# Fitting a helical minibinder to a *Paracoccus* terminase small subunit

A long, partly greasy surface asks two things of a binder: it must cover the nonpolar side chains, and it must accommodate the charges scattered among them. The site studied here, on the terminase small subunit from *Paracoccus*, posed this problem with helices that carry leucine, methionine and phenylalanine alongside acidic and basic residues. All structures and outcomes described below came from computational models, and none was checked by experiment.

The target sequence, possibly one domain of the protein, was: MSRKGKLVSRAELADVMGVTPPTVDRWVVRGCPVENKGGRGRAYQFNTAVVKEWLLEEERASLLSTADASETELLRRELSAKTELAELKLAREKREVAPVTELTRALSIAFAGVRSNMRTIADRVPRMIVGELDERRIKNVLRAEIDQALLVMSKDALVEEDDLEEEDEDE

The starting binder, a 68-residue minibinder, was: SSLKEIIFEERLEALPEIIEYLAEVFVKAYAKLTGDKDPEKNYKKFIEFFEKNGLEDKLIDVLRDAVQ

Structure prediction before any mutation:
Amino acid sequence: MSRKGKLVSRAELADVMGVTPPTVDRWVVRGCPVENKGGRGRAYQFNTAVVKEWLLEEERASLLSTADASETELLRRELSAKTELAELKLAREKREVAPVTELTRALSIAFAGVRSNMRTIADRVPRMIVGELDERRIKNVLRAEIDQALLVMSKDALVEEDDLEEEDEDE
Amino acid sequence: SSLKEIIFEERLEALPEIIEYLAEVFVKAYAKLTGDKDPEKNYKKFIEFFEKNGLEDKLIDVLRDAVQ
């Protein structure tokens, strides 16, 4: 089996295929392949690749008399791409889920740093350009200050990453 | 007025570098929290998060307001 698919439950298959679980039940009645009967109760297991091929054949038969090859191939590619994306999302949810709150907090701190450094430039630059009438010179001073602020922010980000790990529990 | 506009315009010239800084913060935090160290995949996650939450517009507002 060179193109494997994933072994999934009824509910997972419905999620992968973008349908309701009762729709999956209708597919089984219509002859959708089932890999095994599963454990207790009526929990069937499905191979997403096998089900995909079955659905493509059902759709092809439906479109046989009116669709050209380009439309049939495009539908096949769309279903395959949607299935692959859903499988990746499911695997990610099952293995590791990053806390959105912690990532949002990290970016909020970075935004505050951007705001603070940009306000510091607004405090410093007027004194550096007092009496200057040449807009080009004003822009050059301002660019130098912005470049320095960006450099400082990059260095602070590296230091703060290390600090986040110092509170880990030891033996 | 005119000075404020010059300051805002020069800050906007740095916008790609500011976004790159924010991306670096996100990618490092994401890798640390998930163990996933693929920086290109994690950068795509940053872009999705950044666009989904409208963060570019908020960043531009920060650069505009900081002139005040």

The binder's first helix ran along the site, from L3 on target I129 to L33 near target P99. Its second helix placed F49 on target L107, and its third lay against target F111, R115 and M118. Each round made one swap in the running best and compared the result with it.

## Round 1: F49W

F49W, in the binder's second helix, underperformed the starting design in silico and was dropped. The phenylalanine had rested on target L107, but with tryptophan the complex could not be modelled with confidence. The wider double ring may have fitted poorly, although no reliable contacts were available to support that inference.

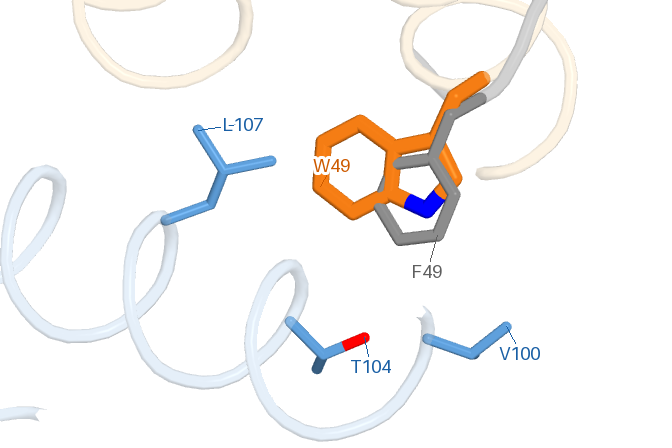
F49W with target V100, T104 and L107, showing the old side chain in gray, the new one in orange and target residues in blue. Each close-up shows one of several predicted models, with close polar atoms joined by dashes; the description keeps to bonds found in a majority of the models.

## Round 2: E17R

Swapping E17 for arginine in the first helix gave a design that outperformed the start in silico and became the running best. The glutamate had lain against target L150, whereas the arginine formed a salt bridge with target D147, one helical turn away. Offering a positive charge to this acidic residue was the likely benefit. Other contacts shifted too: binder I18 took up L150, and binder E9 paired with target K139 while approaching the like-charged E135.

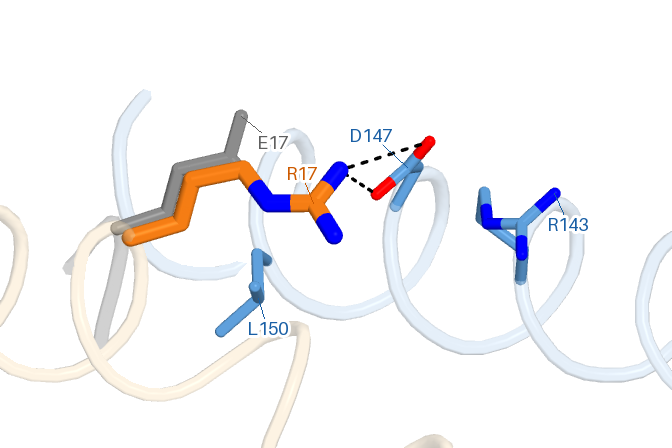
E17R with target R143, D147 and L150.

## Round 3: D36N

D36N, in the loop after the first helix, performed about as well as the running best and was not kept. The aspartate had sat near target E96, a potentially repulsive pairing. Asparagine removed the charge and made no lasting contact with the target, which suggested that the repulsion had cost little.

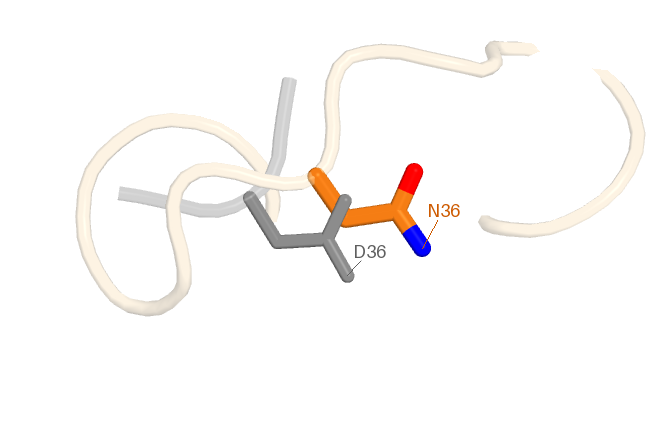
D36N, with no target residue close enough to be drawn.

## Round 4: V62T

In the third helix, V62T was expected neither to help nor to hurt, so valine stayed. Both side chains leaned on target R115. Threonine has nearly the same branched shape as valine, with a hydroxyl in place of one methyl, and this spot beside a charged residue apparently tolerated the added polarity.

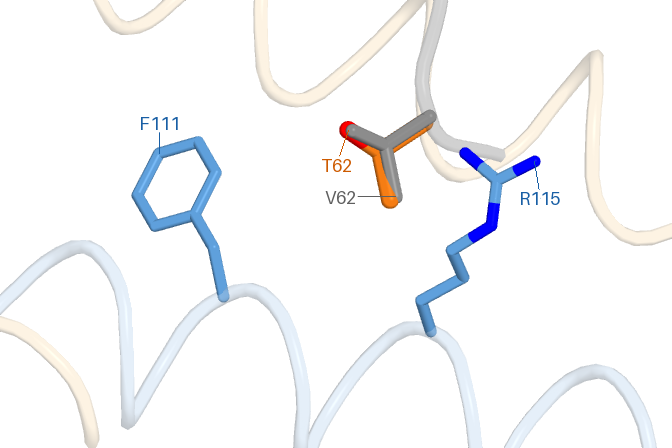
V62T with target F111 and R115.

## Round 5: F49Y

F49Y came out level with the running best in silico and was set aside. Tyrosine preserved the phenylalanine's contact with target L107 and added a hydrogen bond to target T104, while binder E9 lost its salt bridge to target K139. The new bond brought no net gain. Together with the tryptophan result, this suggested that position 49 suited a single aromatic ring, with or without a hydroxyl.

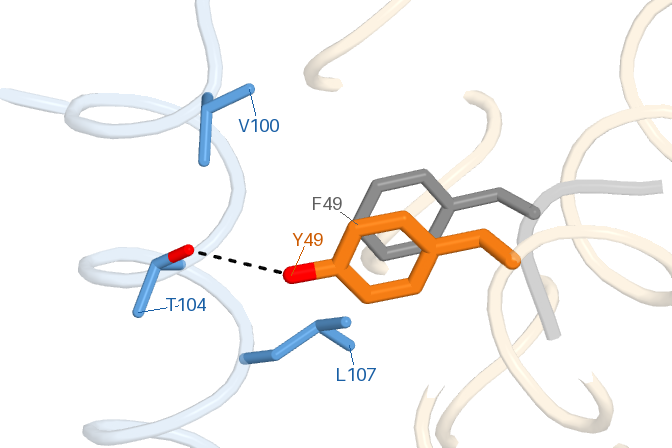
F49Y with target V100, T104 and L107.

## Round 6: E24M

With E24M in the first helix, the design outperformed the running best in silico and replaced it. The glutamate had been hydrogen-bonded to target S154. Methionine gave up that bond and settled against S154 and L158. A carboxylate is costly to strip of water, so a flexible nonpolar chain plausibly made a better neighbour for the leucine.

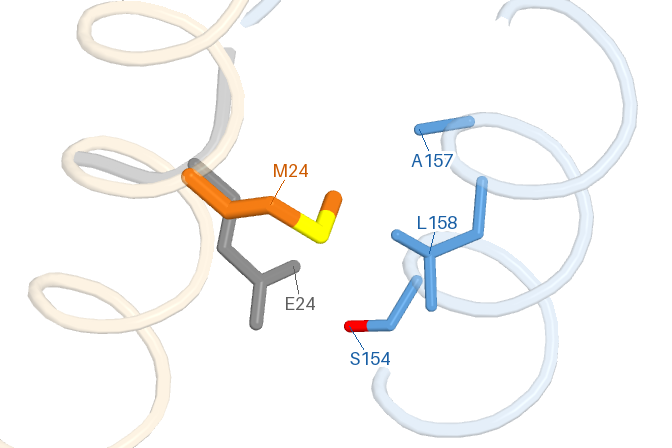
E24M with target S154, A157 and L158.

## Round 7: L55V

The third-helix swap L55V was expected to hurt badly and was rejected. The leucine had only grazed target L107 and F111, and the valine kept no persistent contact with the target. Meanwhile binder L22 lost target F111, and binder V62 came to touch it.

So faint a direct contact hardly explained so large a loss. The leucine may have supported the binder's own packing around F111, a job for which valine is shorter and less suited to a helix.

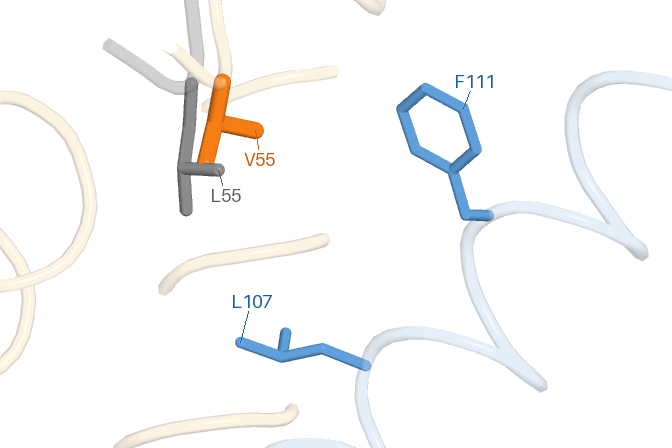
L55V with target L107 and F111.

## Round 8: M24Y

M24Y underperformed in silico, and the running best kept its methionine. The tyrosine left target S154 and L158, lying against A157 and hydrogen-bonding to E161 instead. Farther along the helix, binder R17 replaced I18 on target L150. Both glutamate and tyrosine had now made a hydrogen bond from position 24, and both had fared worse than methionine. Pliable nonpolar packing therefore seemed to matter more here than a polar link.

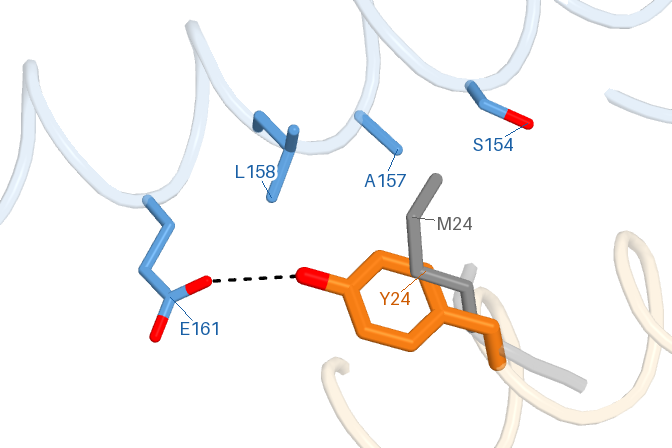
M24Y with target S154, A157, L158 and E161.

## Round 9: L59F

L59F, in the third helix, underperformed by a wide margin in silico and was discarded. Like the leucine before it, the phenylalanine touched target F111, but binder L22 lost its contact with target L107. Although two aromatic rings can pack well together, the larger side chain may have crowded this junction and disturbed the seating of the first helix.

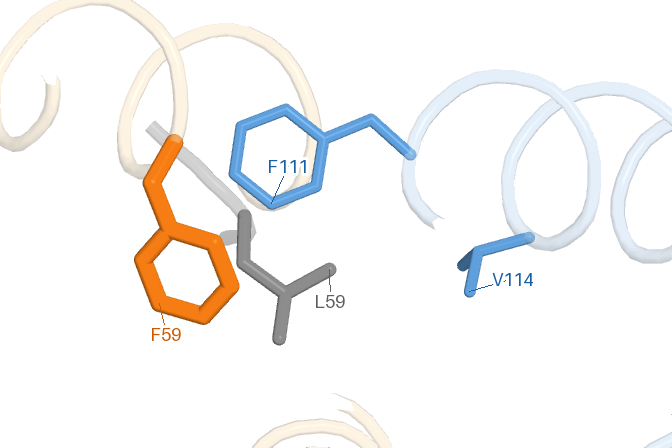
L59F with target F111 and V114.

## Round 10: Y30G

Replacing Y30 with glycine in the first helix was expected to hurt severely, so tyrosine was retained. Its ring had covered target L103, which glycine scarcely reached. The swap probably left that leucine more exposed, and glycine also tends to destabilize helices. This round could not separate the two effects.

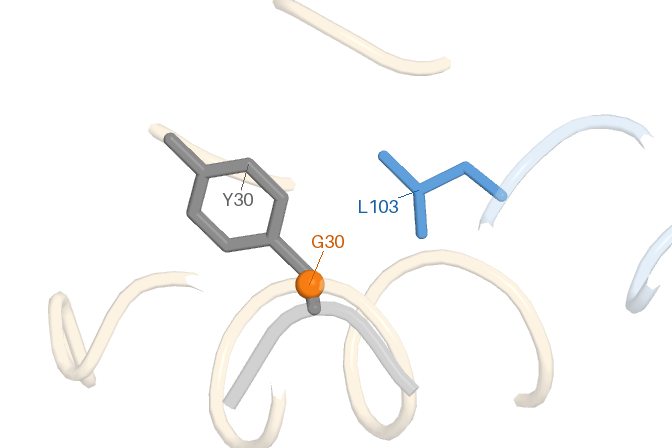
Y30G with target L103.

## Round 11: V62Y

V62Y fell far short of the running best in silico and was not adopted. Valine had rested on target R115, whereas tyrosine lay against target F111 instead. Since the similarly sized threonine had been tolerated, bulk was the likelier problem than polarity. As at position 59, bringing an extra ring to F111 accompanied a large predicted loss.

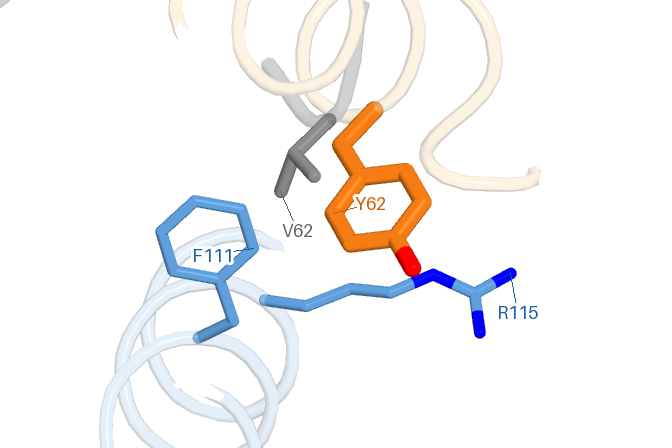
V62Y with target F111 and R115.

## Round 12: Q68A

At the binder's C-terminus, Q68A made no appreciable difference in silico, and the running best stood. Glutamine had only brushed target R119, and alanine had no regular partner on the target. The chain end evidently contributed little to the modelled interface.

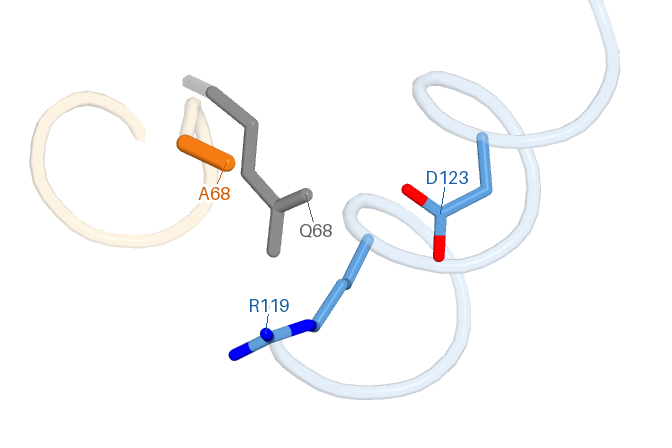
Q68A with target R119 and D123.

## Round 13: R11Y

The first-helix swap R11Y outperformed the running best in silico and was carried forward. Arginine had lain against target M118 and hydrogen-bonded to its backbone. Tyrosine kept both interactions, added a hydrogen bond to the backbone of A122, and extended the packing to I121 and I146.

The ring probably suited this hydrophobic patch better than a charged group did, while its hydroxyl could still satisfy the backbone. Elsewhere, binder A66 regained target M118, binder R17 took over target L150 from I18, and binder E9 lost its salt bridge to target K139.

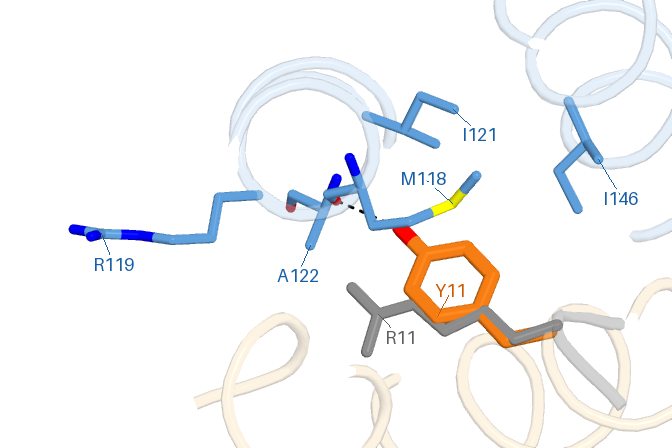
R11Y with target M118, R119, I121, A122 and I146.

## Round 14: P39K

P39K, in the second helix, matched the running best in silico and was not retained. Neither proline nor lysine engaged the target consistently, so the new charge had no evident partner. Binder Y21 lost its contact with target A110, without noticeable effect on the outcome.

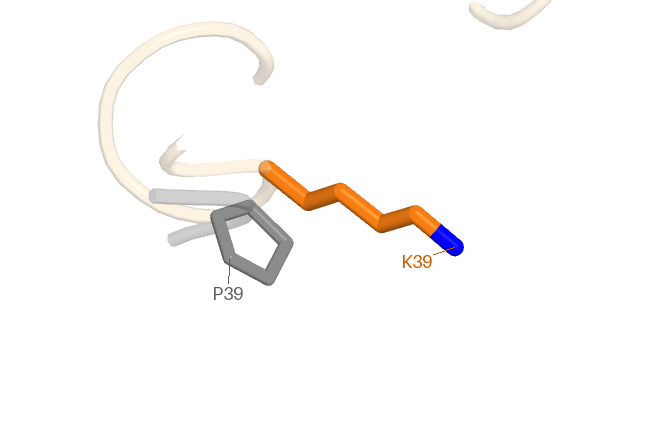
P39K, with no target residue near enough to be drawn.

## Round 15: E10M

No clear help or harm was expected from E10M in the first helix, and glutamate remained. It had lain against target K139, L142 and R143 and formed a salt bridge with R143. Methionine touched the same residues without the bridge, while binder E9 recovered its pairing with K139. That pairing may have compensated, or packing along these long side chains may have mattered more than charge.

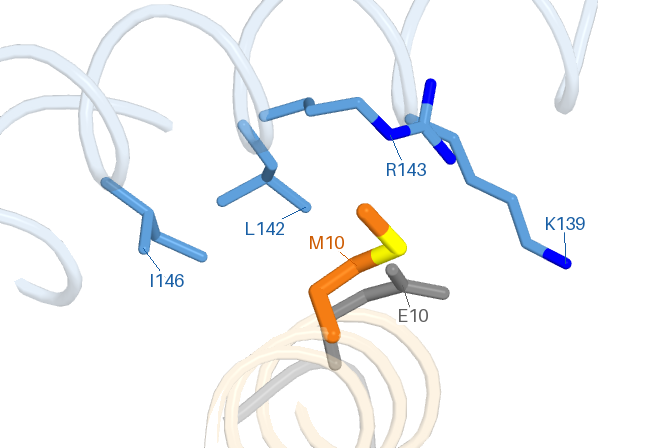
E10M with target K139, L142, R143 and I146.

## Round 16: E20K

Reversing a charge in the first helix with E20K left the in silico performance essentially unchanged, and the swap was dropped. Neither side chain held a contact with the target. The contrast with E17R suggested that a positive charge helped only where it reached an acidic partner.

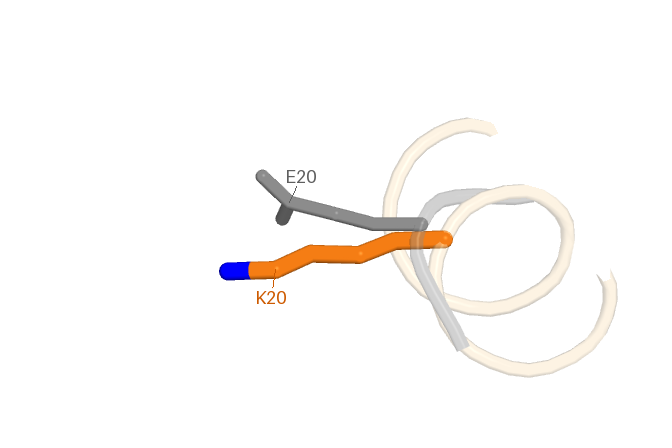
E20K, with no target residue close enough to be drawn.

## Round 17: D36N

D36N, tried again on a binder that now carried M24 and Y11, was once more expected to be neutral and was not kept. In this background the loop aspartate had no persistent contact with the target, and asparagine only skimmed target R95. The charge at this position seemed unimportant in either setting.

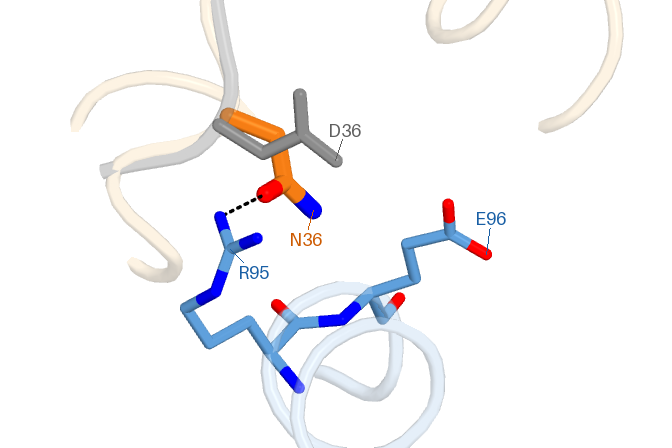
D36N with target R95 and E96, with the old binder laid onto the new pose.

## The resulting design

The best design overall came from round 13 and combined E17R, E24M and R11Y, all in the first helix. It far outperformed the start in silico, and its interface was predicted with confidence. In that model, binder M24 rested on target S154 without its earlier L158 contact, and the unchanged binder K28 formed a salt bridge with target E161 and a hydrogen bond to the backbone of A157.

Its sequence was: SSLKEIIFEEYLEALPRIIEYLAMVFVKAYAKLTGDKDPEKNYKKFIEFFEKNGLEDKLIDVLRDAVQ

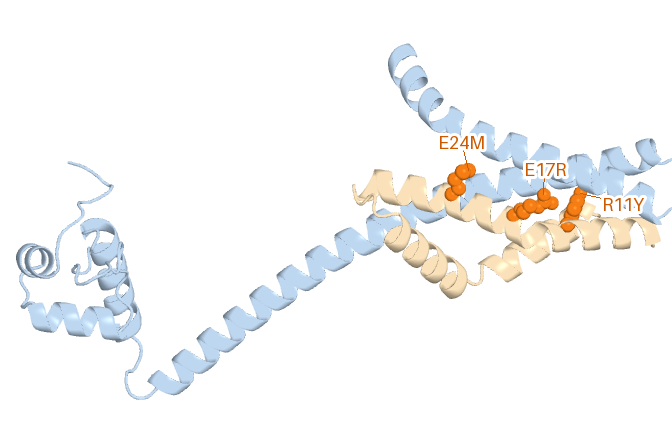
The whole final complex, with the target in pale blue, the binder in pale orange and the side chains that differ from the start as orange spheres.

## What the target wanted from a binder

The predictions favored a long first helix with a largely hydrophobic face. Binder L3 and I7 covered target I129 and L142, I18 and Y21 covered V114, and L22, V25, F26, Y30 and L33 covered the stretch from L103 to F111. Among these positions only 30 was varied, and it strongly preferred tyrosine to glycine.

The predicted gains came from matching side chains to their local surroundings. Position 11 favored a tyrosine that combined packing on target M118, I121 and I146 with backbone hydrogen bonds. Position 17 favored arginine opposite target D147, and position 24 a flexible nonpolar chain beside target S154. Position 10 accepted glutamate or methionine.

Around target L107, F111 and R115, the predictions favored conserving size and shape: phenylalanine or tyrosine at binder position 49, leucine at 55 and 59, and valine or threonine at 62. The changes to avoid were enlarging 49 to tryptophan, placing rings at 24, 59 or 62, and trimming 30 or 55. The swaps tried at the peripheral positions 20, 36, 39 and 68 offered no predicted advantage, and a new hydrogen bond alone was no assurance of one.